The target was the NADH-rubredoxin oxidoreductase C-terminal domain-containing protein from Caenorhabditis.

Target sequence: MLSHAEQVVLLGDYKPERQEKGSWRIVERIVDDEQYVRCVVVEHKVVGAMLIGETDLEETMENLILNKTNIAHVEEVFLDPDVDIDDYFD

Starting nanobody, numbered sequentially along the chain: QVQLVESGGGLVQAGGSLRLSCAASRSDINFIYMGWYRQAPGKQRELVADIFSTGVKLYADSVKGRFTIARDNAKNTAYLQMNSLKPEDTAVYYCNADSFFGHGPQLWGQGTQVTVSS

All structures and outcomes here were computed from models of the binding interface, and none was measured.

## Variant 1: F52W + L58V

Once F52W + L58V was made, the predicted interaction with the target was severely undermined. In the binder's CDR2, F52 had rested against a hydrophobic patch formed by the target's strand residues V8, L10 and M50, with L58 also meeting L10. The variant could not be placed reliably. Tryptophan may have been too bulky or valine too short, and the starting sequence remained the working design.

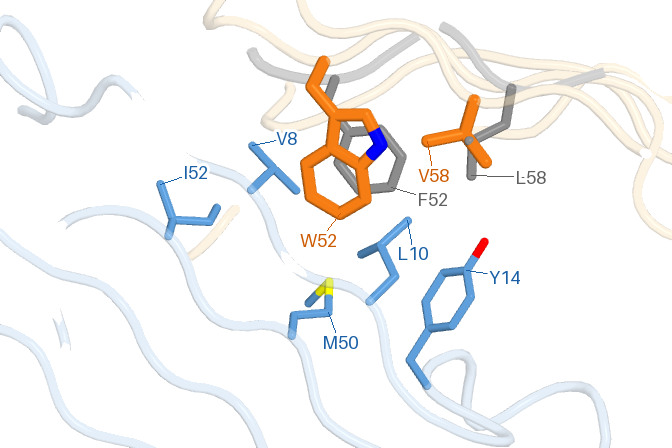
F52W + L58V near target V8, L10 and M50, with old side chains gray, new ones orange and target residues blue. The close-ups each come from a single predicted structure, whose polar contacts are dashed; the text counts only contacts that most of the models share.

## Variant 2: Y33E + F52L

Basically, Y33E + F52L pushed predicted binding far downward. The binder's Y33, in CDR1, had lain against target K15 and M50, sharing the methionine with F52. Glutamate might have paired with the lysine, but no dependable pose emerged. Removing both aromatic rings probably left M50 poorly covered.

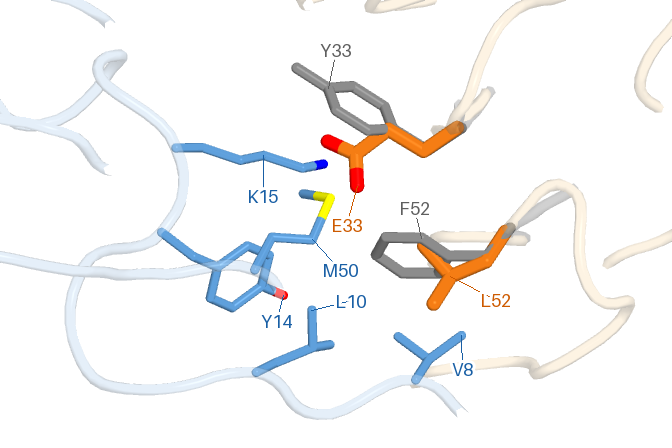
Y33E + F52L laid onto the earlier pose, near target V8, L10, K15 and M50.

## Variant 3: F100S

Once F100S was introduced, the modelled interaction weakened drastically. The binder's F100, in CDR3, had been in contact with target M1 and Y36, and with serine the complex had no convincing arrangement. Since this edit stood alone, it suggested that a small polar side chain could not replace the ring's nonpolar surface.

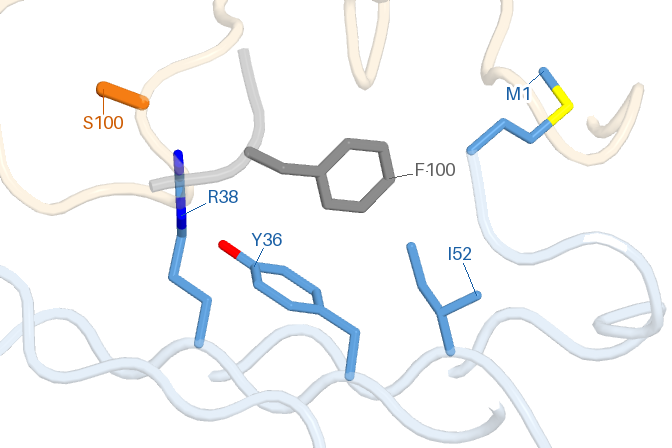
F100S laid onto the earlier pose, near target M1 and Y36.

## Variant 4: F100M

With F100M, affinity for the target was expected to stay about where it was. Methionine kept the contact with target Y36 and exchanged M1 for I30. A flexible hydrophobic chain could apparently do the work of the ring, but it brought no clear advantage and the working design kept F100.

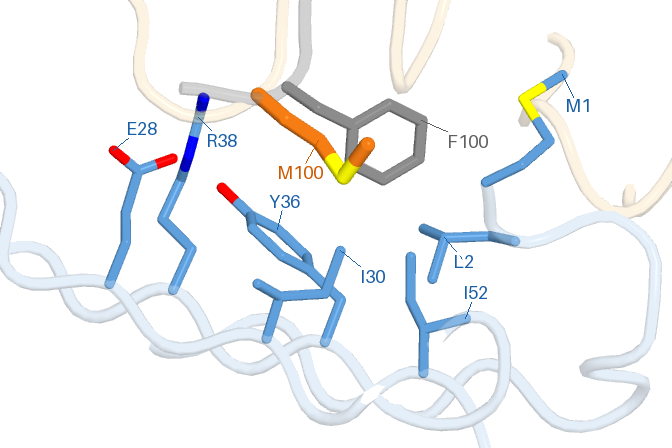
F100M with target M1, I30 and Y36.

## Variant 5: S53I + P105W

Once S53I + P105W was made, the predicted interaction was strengthened. Neither S53 in CDR2 nor P105 in CDR3 had held a steady contact. The new isoleucine just grazed target M1 and L2, while the tryptophan found no lasting partner. Elsewhere, the binder's framework Y37 gained a hydrogen bond to target K15. These modest changes did not show which edit mattered, and both went into the working design.

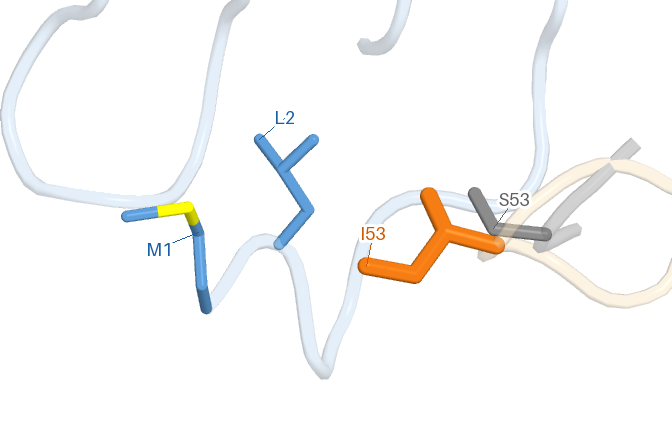
S53I beside target M1 and L2.

## Variant 6: Y33F + F100W

Basically, Y33F + F100W drove predicted binding steeply downward, leaving no trustworthy pose. The binder's Y33 had been against target K15 and M50, and F100 against M1, L2 and Y36. Both positions stayed aromatic, so ring character alone was evidently not enough. The missing hydroxyl, the larger indole or both could have been responsible.

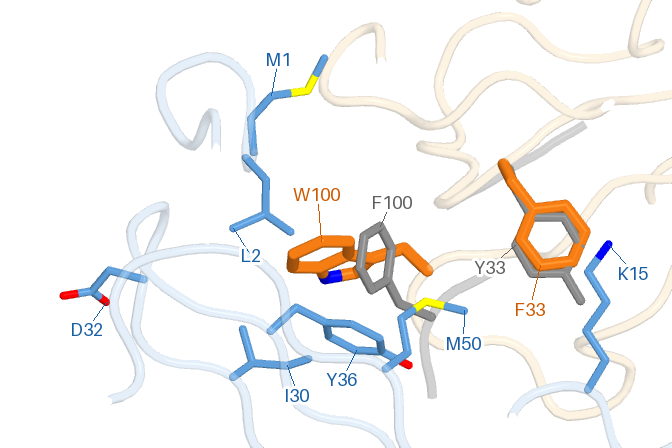
Y33F + F100W among target M1, L2, K15, Y36 and M50.

## Variant 7: D98E + G102A

Once D98E + G102A was introduced, the modelled interaction persisted largely unaltered. In CDR3, glutamate preserved the salt bridge that D98 had made with target R38, while alanine lost the glycine's backbone hydrogen bond to target E28. The binder's S99 also lost its backbone bond to R38, and Q106 left target P16, but W105 settled against target Q19, K21 and W24. Gains and losses seemed to cancel, and neither edit was kept.

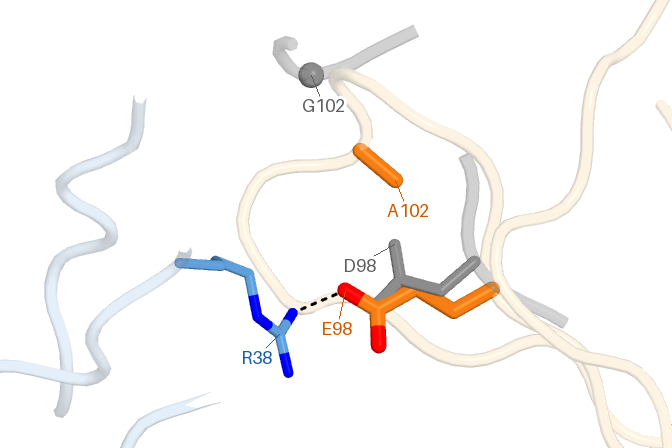
D98E + G102A with target R38.

## Variant 8: L58S + F100I

With L58S + F100I, affinity was expected to decrease. Serine gave up the binder's light contact with target L10 and Y14, while isoleucine held on to target M1 and Y36 and swapped L2 for I30.

The wider interface shifted too. Target K15 left the binder's Y37 and D50 for N96 and D98, and binder Y33 came off target M50, although I53 sat more firmly against target L2. That rearrangement may have cost more than the local changes, but it could not be assigned to either edit.

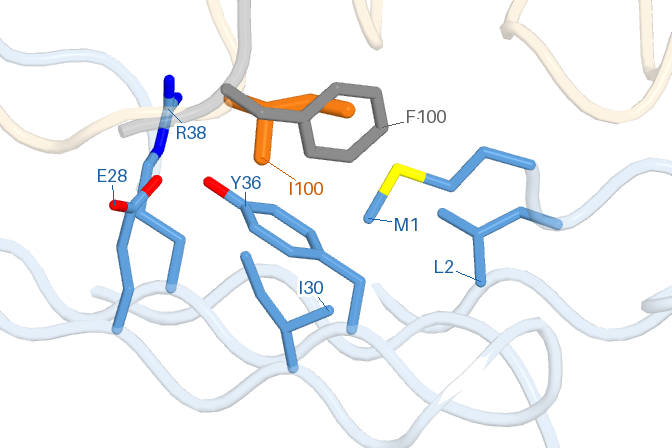
F100I with target M1, L2, I30 and Y36.

## Variant 9: V56Y + L58G

Once V56Y + L58G was made, the predicted interaction was badly undermined, and the binder's position became uncertain. V56 in CDR2 had covered target V8, with L58 brushing L10 and Y14. Tyrosine may have crowded a spot suited to a compact side chain, while glycine removed nonpolar surface and could have loosened the binder's backbone.

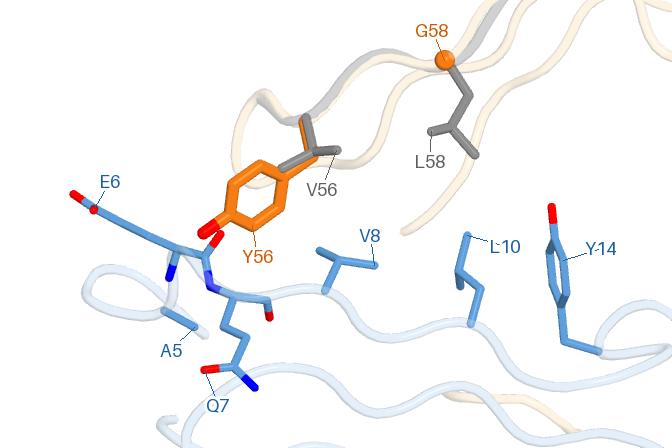
V56Y + L58G laid onto the earlier pose, near target V8, L10 and Y14.

## Variant 10: F101E

Basically, F101E moved predicted binding neither up nor down. The binder's F101, in CDR3, had lain against target E28 and I30 and made a backbone hydrogen bond to E28. Glutamate kept that bond and the I30 contact, despite bringing a negative charge near the target's own glutamate. In this design the main chain seemed to matter more than the ring. The working design retained F101.

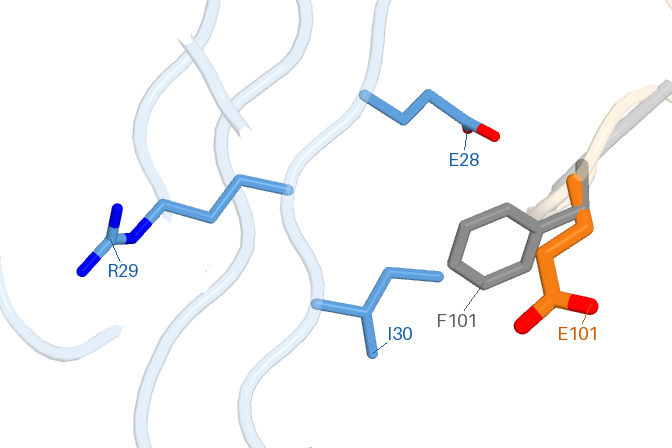
F101E alongside target E28, R29 and I30.

## Variant 11: F52Q

Once F52Q was introduced, the modelled interaction weakened sharply, with no reliable placement of the binder. This time the edit at position 52 stood alone. A polar amide was presumably a poor match for target V8, L10 and M50. The earlier tryptophan and leucine variants were consistent with a preference for phenylalanine's size and shape, though each had carried a second edit.

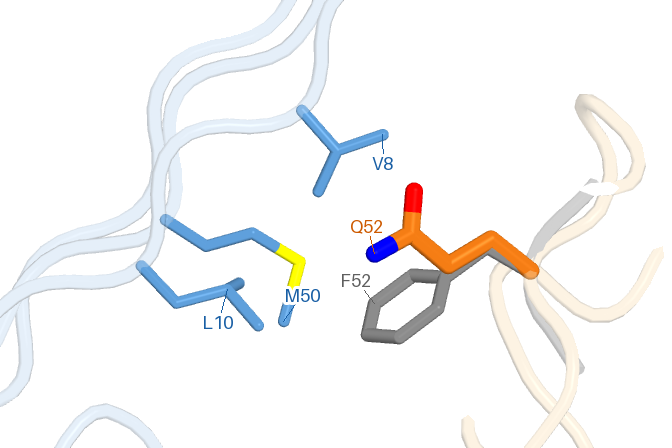
F52Q laid onto the earlier pose, facing target V8, L10 and M50.

## Variant 12: F100R + W105K

With F100R + W105K, affinity was expected to fall. Arginine kept the contacts with target L2 and Y36 and lost M1, adding a hydrogen bond to the backbone of target D32 and a salt bridge with target D33. Lysine, like W105 before it, had no steady partner, and binder Q106 gained a hydrogen bond to target E17. The new polar contacts may not have repaid the cost of pulling a charge out of water, although losing the tryptophan could also have contributed.

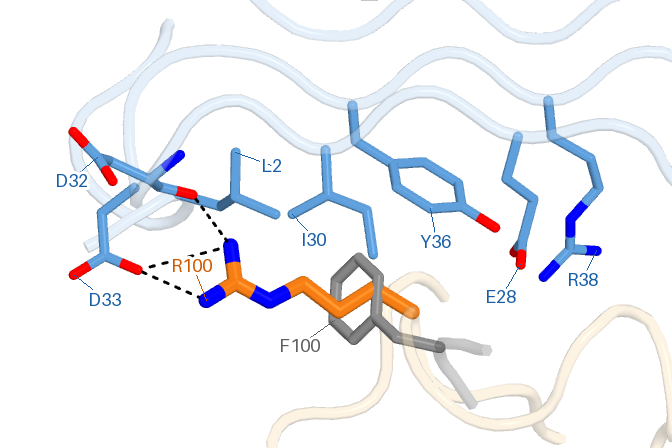
F100R with target L2, D32, D33 and Y36.

## Variant 13: D98G + W105R

Once D98G + W105R was made, the predicted interaction was undermined. Glycine abolished the binder's salt bridge with target R38, and the new arginine at 105 came into marginal contact with that same residue. The target's positive charge had thus lost an acidic partner and acquired a basic neighbour, a plausible explanation involving both edits.

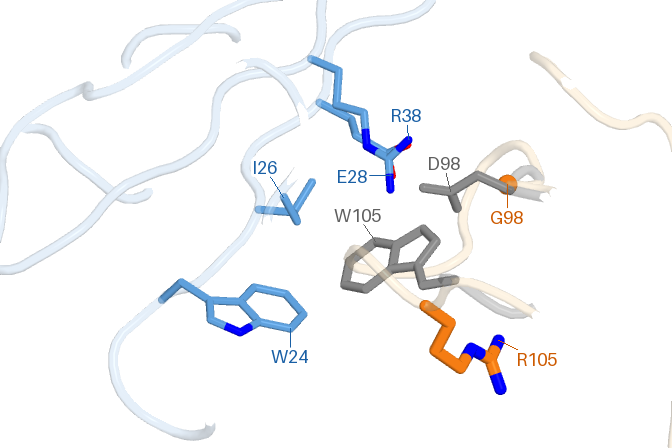
D98G + W105R near target W24, I26 and R38.

## Variant 14: I32F + F101W

Basically, I32F + F101W sent predicted binding a long way downward. The binder's I32, in CDR1, had leaned on target Y36, and F101 on E28 and I30. Enlarging both side chains may have overcrowded these strands of the target, but without a credible pose no particular clash could be identified.

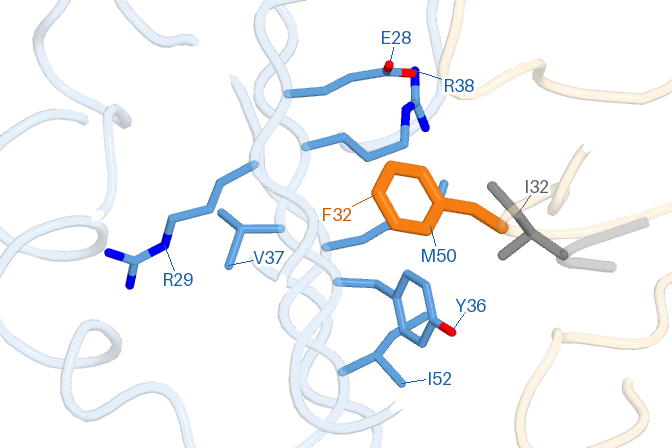
I32F near target Y36, R38, M50 and I52.

## Variant 15: T54N + F100L

Once T54N + F100L was introduced, the modelled interaction strengthened. In CDR2, T54 had simply rested against target A5 and V8. Asparagine hydrogen-bonded to the backbone of target A5 and Q7 and sat against A5 and I52, its amide suiting the exposed peptide groups of that loop. Leucine at 100 retained target M1 and Y36 but released L2.

The binder's I53 now made fuller contact with target M1 and L2, and W105 met target W24. The new hydrogen bonds were an attractive explanation, but neither edit was tested alone. Both joined the working design.

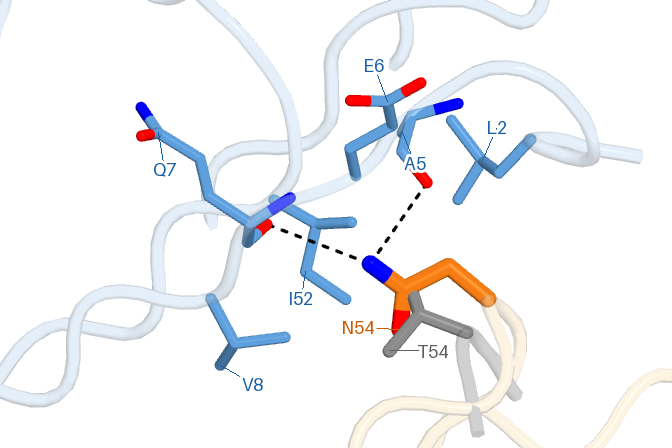
T54N with target A5, Q7, V8 and I52.

## Variant 16: D98L

With D98L, affinity was expected to drop heavily, and the model could not settle on a binding pose. Leucine is close to aspartate in size and shape but cannot form its salt bridge with target R38. Together with the tolerated glutamate and the weaker glycine variant, this single edit pointed to a need for negative charge at the binder's position 98.

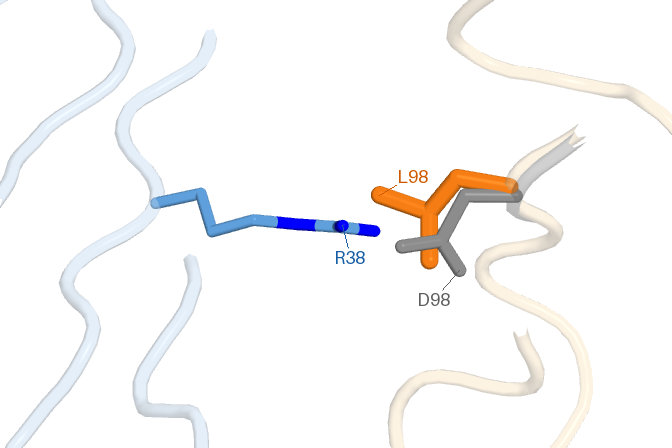
D98L laid onto the earlier pose, facing target R38.

## Variant 17: G104E

Once G104E was made, the predicted interaction was strengthened. The CDR3 glycine had only skimmed target P16, W24 and I26, and glutamate made no steady contact at all. Elsewhere, the binder's framework W108 came to rest against target E17. The contacts did not clearly explain the gain, though replacing a flexible glycine may have helped set the shape of the loop. G104E was carried into the working design.

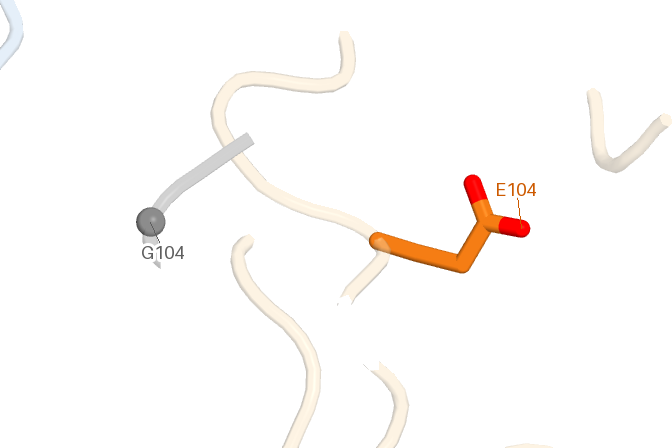
G104E with the old binder laid onto the new pose, and no target residue close enough to be drawn.

## Variant 18: D98T + F101L

Basically, D98T + F101L pushed predicted binding far downward, with no well-defined complex. Threonine removed the charge opposite target R38, and leucine replaced a ring that now spanned target E28, R29, I30 and Y36. Given the result with D98L, the lost salt bridge was the likelier cause, but a contribution from F101L could not be excluded.

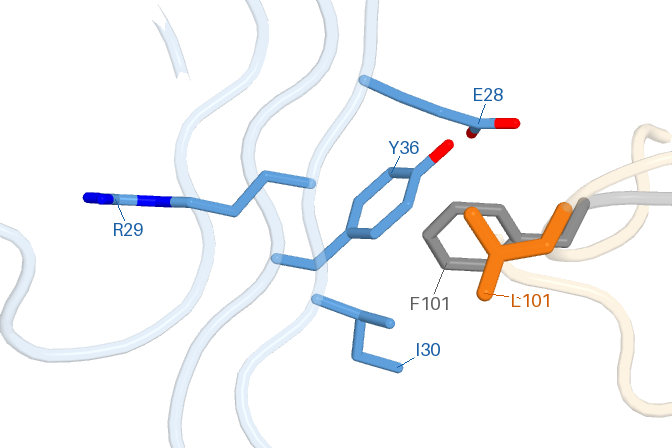
F101L beside target E28, R29, I30 and Y36.

## The final design and what the target wants

The best design was variant 17, carrying S53I + T54N + F100L + G104E + P105W. Its interface was modelled with confidence, and its predicted binding was far better than that of the starting nanobody.

Final sequence: QVQLVESGGGLVQAGGSLRLSCAASRSDINFIYMGWYRQAPGKQRELVADIFINGVKLYADSVKGRFTIARDNAKNTAYLQMNSLKPEDTAVYYCNADSLFGHEWQLWGQGTQVTVSS

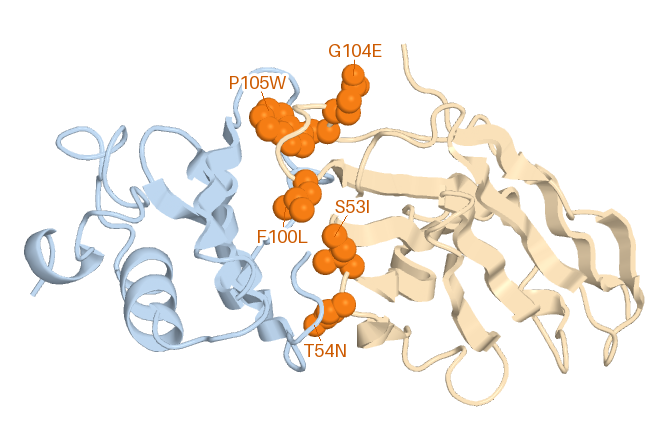
The final complex, with the target pale blue, the binder pale orange and the side chains that differ from the start as orange spheres.

The predictions favored three features most clearly: phenylalanine at binder position 52 over target V8, L10 and M50; an acid at 98 opposite target R38; and a medium-sized hydrophobic side chain at 100 against target Y36, whether leucine, methionine or phenylalanine. Position 101 bonded to target E28 through its backbone and accepted glutamate when tested alone.

Around this core, the best model kept binder I32 against target Y36, Y33 against M50 and K15, and V56 against V8. Binder Y37 and D50 supplied polar partners for target K15, and R45 paired with target E17. The additions favored in pairs were a hydrophobic I53 for target M1 and L2, the amide of N54 for the backbone of target A5 and Q7, and W105, which ended up against target W24 and I26. Glutamate at 104 appeared to help indirectly.

Above all, the predictions argued against replacing F52, removing the negative charge at 98 or putting a small polar residue at 100. On the less certain evidence of paired edits, they also disfavored changing Y33, shrinking L58, placing bulkier rings at 32, 56, 100 or 101, and adding positive charge at 100 or 105.